Scientist: How can a nanobody grip a helical surface where greasy side chains lie among lysines and arginines? The target is ribosomal protein uS15 from Ureaplasma urealyticum serovar 10.

Target sequence: MAVSKQQKHDLTVKFGGSASNTGKTEVQVAILSAEIDSLTTHMIENKKDKASKRGLYKKVAQRKKLLSYLQRVDIERYRALIKELNLRG

Starting nanobody, numbered sequentially: QVQLVESGGGLVQAGGSLRLSCAASGSISGIIIMGWYRQAPGKERELVAAILLDGPVIYYADSVKGRFTISRDNAKNTVYLQMNSLKPEDTAVYYCAADDLAILKEYWGQGTQVTVSS

The predicted pose of the binder on its target:
Amino acid sequence: MAVSKQQKHDLTVKFGGSASNTGKTEVQVAILSAEIDSLTTHMIENKKDKASKRGLYKKVAQRKKLLSYLQRVDIERYRALIKELNLRG
Amino acid sequence: QVQLVESGGGLVQAGGSLRLSCAASGSISGIIIMGWYRQAPGKERELVAAILLDGPVIYYADSVKGRFTISRDNAKNTVYLQMNSLKPEDTAVYYCAADDLAILKEYWGQGTQVTVSS
């Protein structure tokens, strides 16, 4: 199902250093990653749900956009983030 | 157009190992998920393992957990299935599949035969 409020809070604290730092790129990527994981599980179980597939594509595209931005402006933060989240480089 | 080419199948004794490869080529920018299915004679095709190409493994069938490992090589656009501790029940044609979520289309390879002798 969807990523819970508690998961988002925990991710914001972990990647942003405080619960209020929701705009930090790493926080946004971490939350997107959790949402992507939830949607891929749902999609495996519900192959005919086109709305879920469209939602998954959009979140993956947004995560790629944020990661590309981070890579361009701060390669060391980018490398740390993809390692922490086990993402493709 | 996306082409998927499987390799690595063959005949192996029970307890042995094989590594399957699936190389993707063509217009692959929308490919988000790849995986392996298998079909034994007289049975329906079943999902064995799946991986999110920019993220983690997302599925293993219960019958293969702990024995099979799906992995990827992003530089080669290739997904692998390492099959260890093989059993005669693993005998099947193994198919690589890819989902292009941008256009909601699935692509399939030609299949590669895996035969496990007792």

Colleague: It has to cover the greasy parts while accommodating the charges. All structures and outcomes here are computed by a structure prediction model, not measured.

Scientist: In the first trial, does the binder replacement A50W weaken predicted binding?

Colleague: No, predicted binding looks unaffected. Ala50 in CDR2 has no consistent partner, while tryptophan reaches the target's Met43 and Ile44. A salt bridge appears elsewhere, but binder Ile33, Tyr37 and Leu47 lose contacts, so the gains may be cancelled out. Alanine stays.

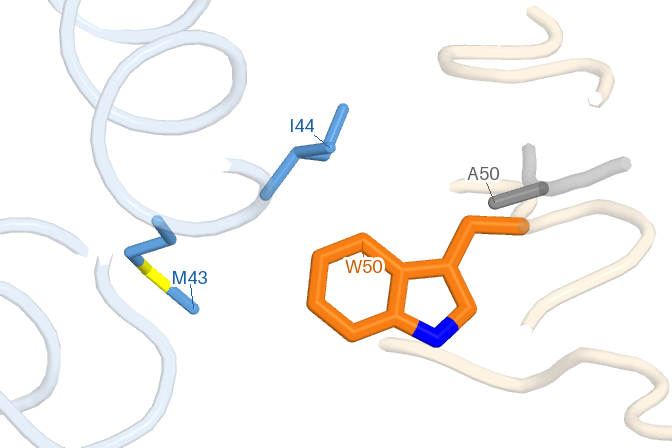
A50W beside target Met43 and Ile44, with the old side chain gray, the new one orange and target residues blue. These views use one predicted model apiece and draw its polar contacts as dashes; the text follows the consensus of the predictions, so the two can differ.

Scientist: Suppose L52Q were introduced. What would happen to binding?

Colleague: It is predicted to improve. Leu52 in CDR2 only rests against target Thr40. Glutamine keeps that contact and hydrogen-bonds to Thr40 and Asp37, plausibly suiting this polar spot better. The pose also shifts, gaining contacts with target Arg88 and losing a salt bridge to Arg63. This becomes the current lead.

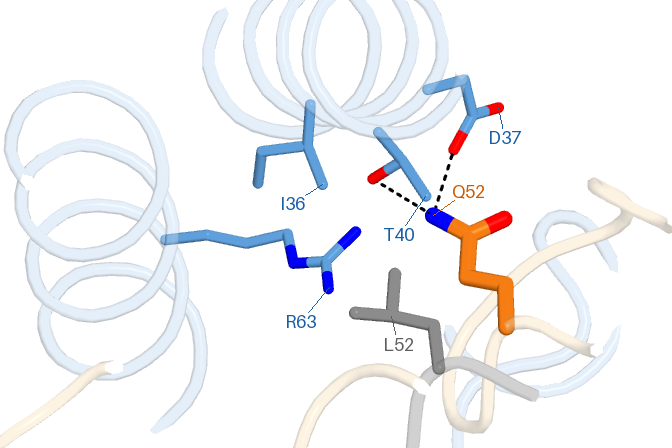
L52Q with target Ile36, Asp37, Thr40 and Arg63.

Scientist: Is I28T harmful or helpful?

Colleague: Neither, the prediction suggests. Isoleucine and threonine alike only graze target Arg88, so this CDR1 position seems peripheral. Ile28 remains.

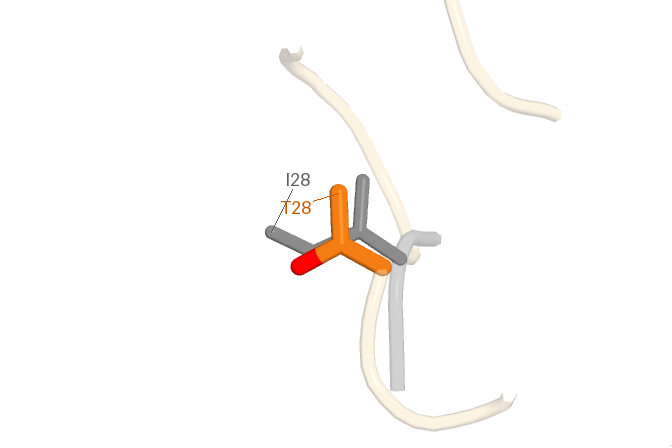
I28T, with no target residue near enough to draw.

Scientist: Is a variant with both D54N and D99E predicted to bind less well than the current lead?

Colleague: No, it is predicted to bind better. In CDR2, Asn54 gives up aspartate's salt bridge with target Arg88 but keeps the hydrogen bond to its backbone, adding bonds to Gly89 and Arg63 and contact with Leu87. In CDR3, the longer Glu99 pairs with target Lys53 instead of Lys47. Both replacements are carried forward, and neither can be credited alone.

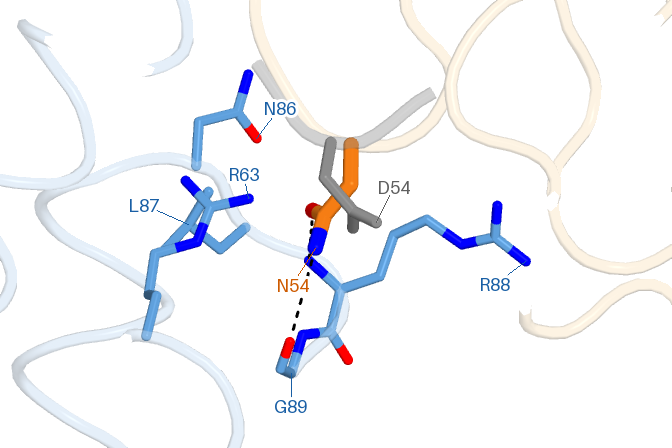
D54N with target Arg63, Asn86, Leu87, Arg88 and Gly89.

Scientist: I put it to you that V57A would impair recognition of the target. True?

Colleague: True, predicted recognition is severely impaired. Val57 in CDR2 lies against target Asp37 and Thr40, and with alanine the binder finds no reliable placement. Valine's branched bulk may help seat the loop, and it stays.

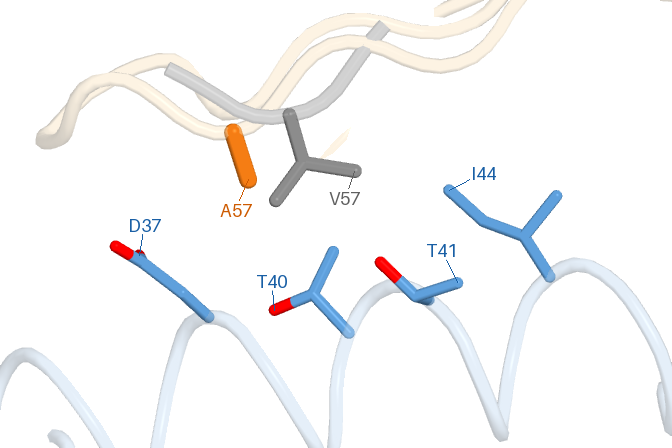
V57A with target Asp37, Thr40, Thr41 and Ile44.

Scientist: Will L104M let the binder engage the target more strongly?

Colleague: No, about as strongly in the model. Leu104 in CDR3 leans on target Lys53, and methionine also reaches Lys50. Either can presumably lie along a lysine's hydrocarbon stem. Leucine is retained.

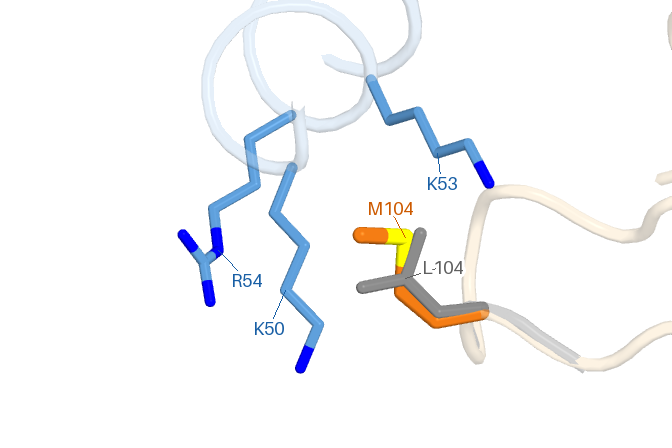
L104M with target Lys50, Lys53 and Arg54.

Scientist: Does Y59D weaken modelled binding?

Colleague: Yes, it is predicted to. Tyr59 in CDR2 covers target Ile44. Aspartate still touches that residue, but brings a negative charge close to target Glu45. Repulsion and a smaller nonpolar surface could both contribute, so tyrosine stays.

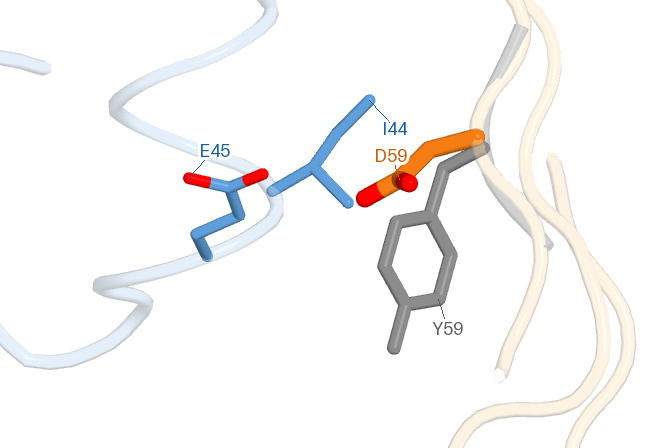
Y59D with target Ile44 and Glu45.

Scientist: What would happen if I32T were introduced?

Colleague: Binding is expected to weaken. Ile32 in CDR1 meets target Val60, a hydrophobic pairing that the smaller, more polar threonine fails to maintain. Binder Glu99 also stops resting against target Lys53. The current lead keeps isoleucine.

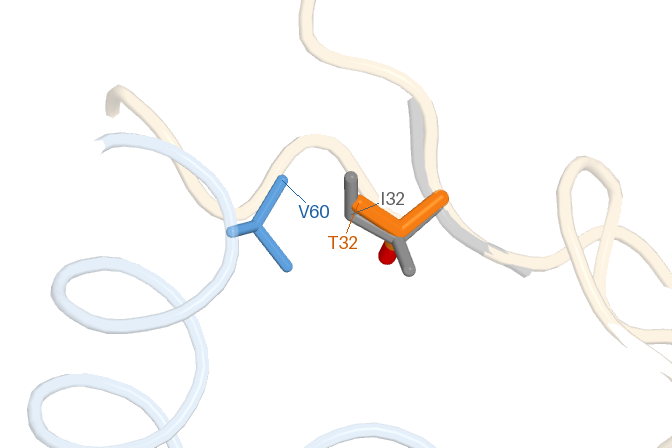
I32T with target Val60.

Scientist: Is L101G helpful or harmful?

Colleague: Harmful, going by the prediction. Leu101 in CDR3 nestles among target Met43, Lys53, Leu56 and Tyr57, whereas glycine just brushes Tyr57. Removing the side chain probably leaves this largely hydrophobic patch unfilled and may loosen the loop. New contacts elsewhere do not compensate, and leucine stays.

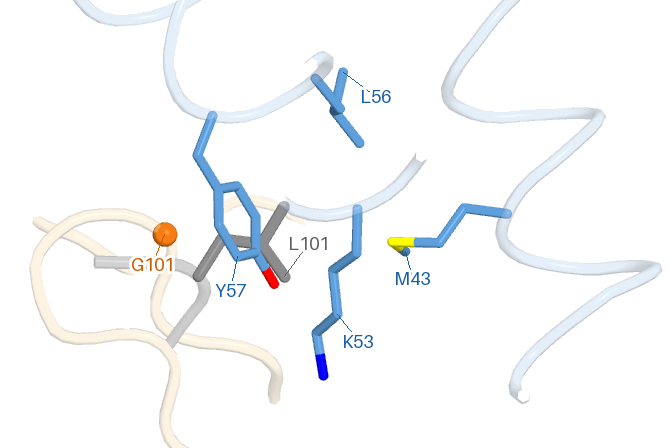
L101G with target Met43, Lys53, Leu56 and Tyr57.

Scientist: Is the I33V variant predicted to bind less well than the current lead?

Colleague: No, better binding is expected. Ile33 in CDR1 contacts target Thr40, Met43 and Ile44. Valine lets go of Thr40 but holds the hydrophobic pair, and binder Ala50 now reaches Ile44. Perhaps the shorter side chain lets the surfaces settle closer. This is now the current lead.

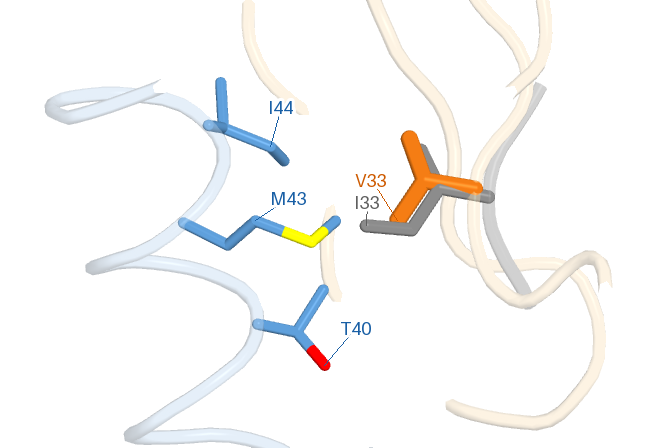
I33V with target Thr40, Met43 and Ile44.

Scientist: True or false: N54Y would impair recognition?

Colleague: True, according to the model. Asn54 lies against target Arg88 and hydrogen-bonds to its backbone, while tyrosine instead leans on Leu87. Binder Gln52 and framework Asn74 also lose hydrogen bonds, to Thr40 and Arg88 respectively. The ring seems to disturb a polar network, so asparagine is kept.

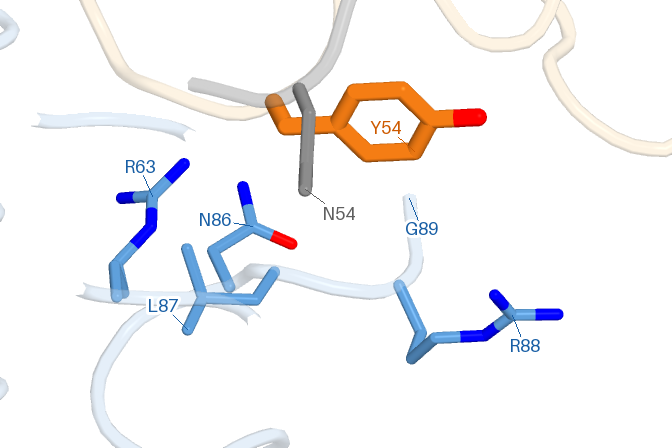
N54Y with target Arg63, Asn86, Leu87, Arg88 and Gly89.

Scientist: Will L53Y give stronger engagement?

Colleague: No, predicted engagement is far weaker. Leu53 in CDR2 hardly reaches target Arg88, whereas tyrosine lies against it and forms a hydrogen bond. Binder Glu99 meanwhile trades its close fit with Lys53 for one with Met43. These contacts do not explain so large a drop. Leucine stays.

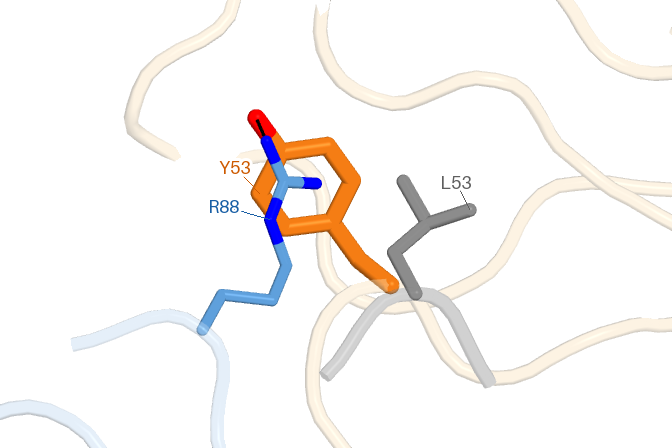
L53Y with target Arg88.

Scientist: Do G30L and V33M together weaken computed binding?

Colleague: Yes, greatly, in the prediction. Gly30 in CDR1 skims target Tyr57, and leucine finds no lasting partner. Met33 keeps target Ile44 but exchanges Met43 for Thr40, while binder Ala50 and Gln52 lose packing contacts. Crowding at 33 or losing glycine's flexibility could be responsible; this trial cannot separate them. Neither replacement is kept.

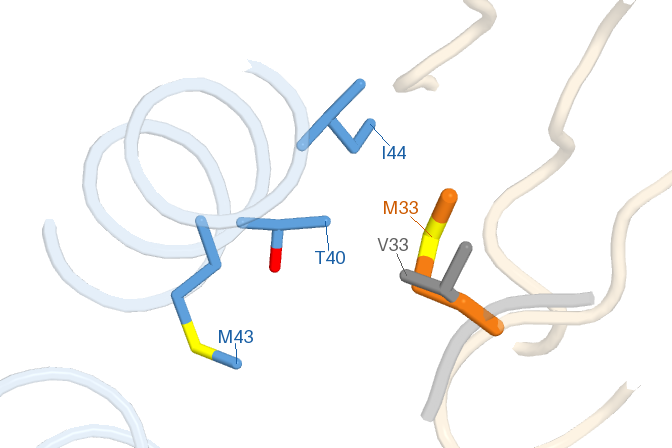
V33M with target Thr40, Met43 and Ile44.

Scientist: Suppose L53P were introduced. What then?

Colleague: Predicted binding would weaken sharply. Proline loses leucine's faint touch on target Arg88, binder Asn74 loses its hydrogen bond there, and Ile32 leaves target Val60. Since tyrosine also fares badly, Leu53 may support the loop's shape in a way neither ring can. It remains in place.

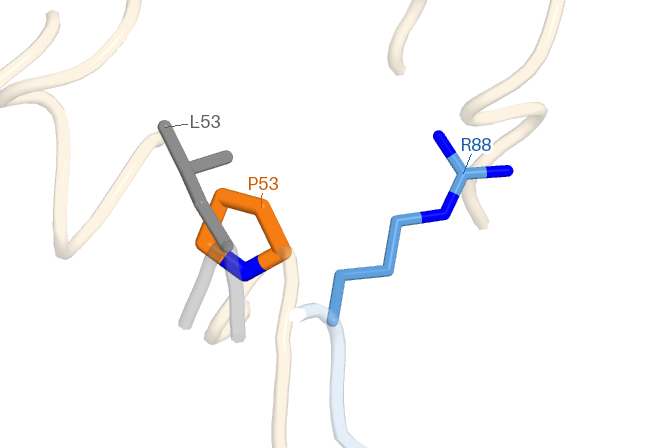
L53P with target Arg88.

Scientist: Does L104E harm or help?

Colleague: Neither, as modelled. In the current lead, Leu104 lies along target Lys50, Lys53 and Arg54. Glutamate exchanges those contacts for a salt bridge with Arg54, apparently an even trade. With methionine also tolerated, the position looks permissive. Leucine is kept.

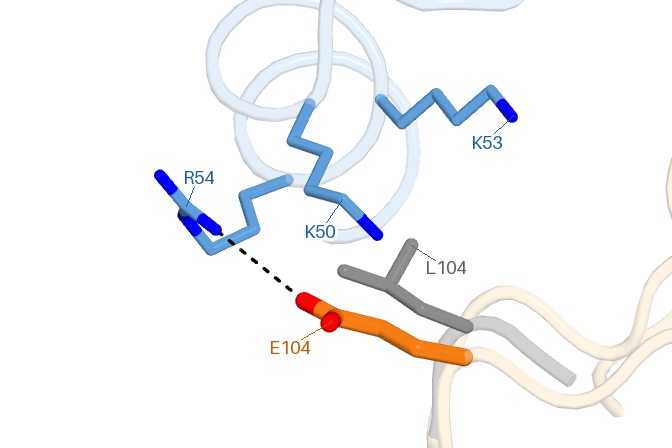
L104E with target Lys50, Lys53 and Arg54.

Scientist: Is weaker binding predicted with E106D?

Colleague: No, comparable binding is expected. Neither acid at this CDR3 position holds a persistent contact with the target, so shortening it probably matters little. Glu106 stays.

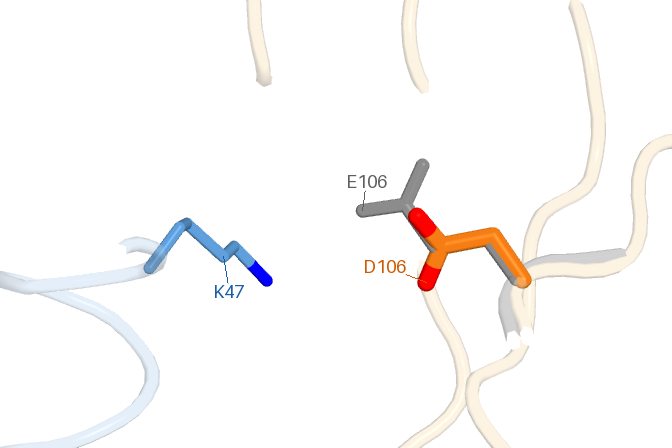
E106D with target Lys47.

Scientist: Which design comes out best overall?

Colleague: The one carrying I33V, L52Q, D54N and D99E. It is predicted to bind far better than the starting nanobody, with a confidently modelled interface.

Final sequence: QVQLVESGGGLVQAGGSLRLSCAASGSISGIIVMGWYRQAPGKERELVAAIQLNGPVIYYADSVKGRFTISRDNAKNTVYLQMNSLKPEDTAVYYCAAEDLAILKEYWGQGTQVTVSS

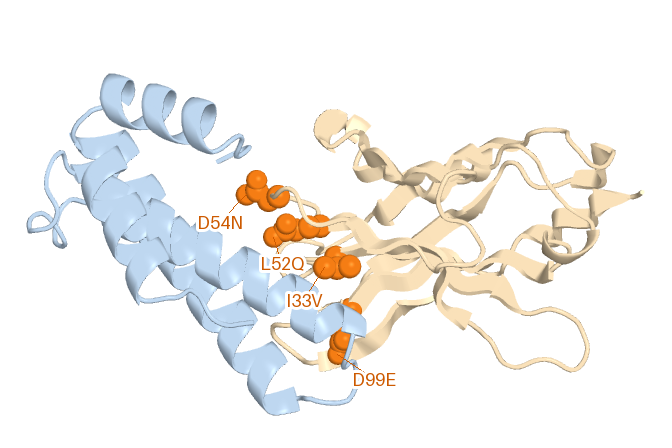
The final complex, with the target pale blue, the binder pale orange and side chains that differ from the start as orange spheres.

Scientist: So what does this target want from a binder?

Colleague: The predictions favor well-fitted nonpolar side chains over its hydrophobic helical surface: binder Leu101 among Met43, Leu56 and Tyr57, Ile32 against Val60, a compact Val33 on Met43 and Ile44, and Tyr59 over Ile44.

At the target's Asp37 and Thr40, they favor hydrogen bonding from Gln52, with Val57 alongside. They also favor the small, polar Asn54 at the backbone of target Arg88 and the acidic Glu99 at target Lys53, though those two are only shown to help as a pair.

Binder positions 28, 104 and 106 tolerate the replacements tried. The predictions argue against shrinking 32, 57 or 101, placing an acid at 59 near target Glu45, putting tyrosine at 54, exchanging Leu53 for tyrosine or proline, and enlarging 30 and 33 together. An added contact does not by itself mean better predicted binding.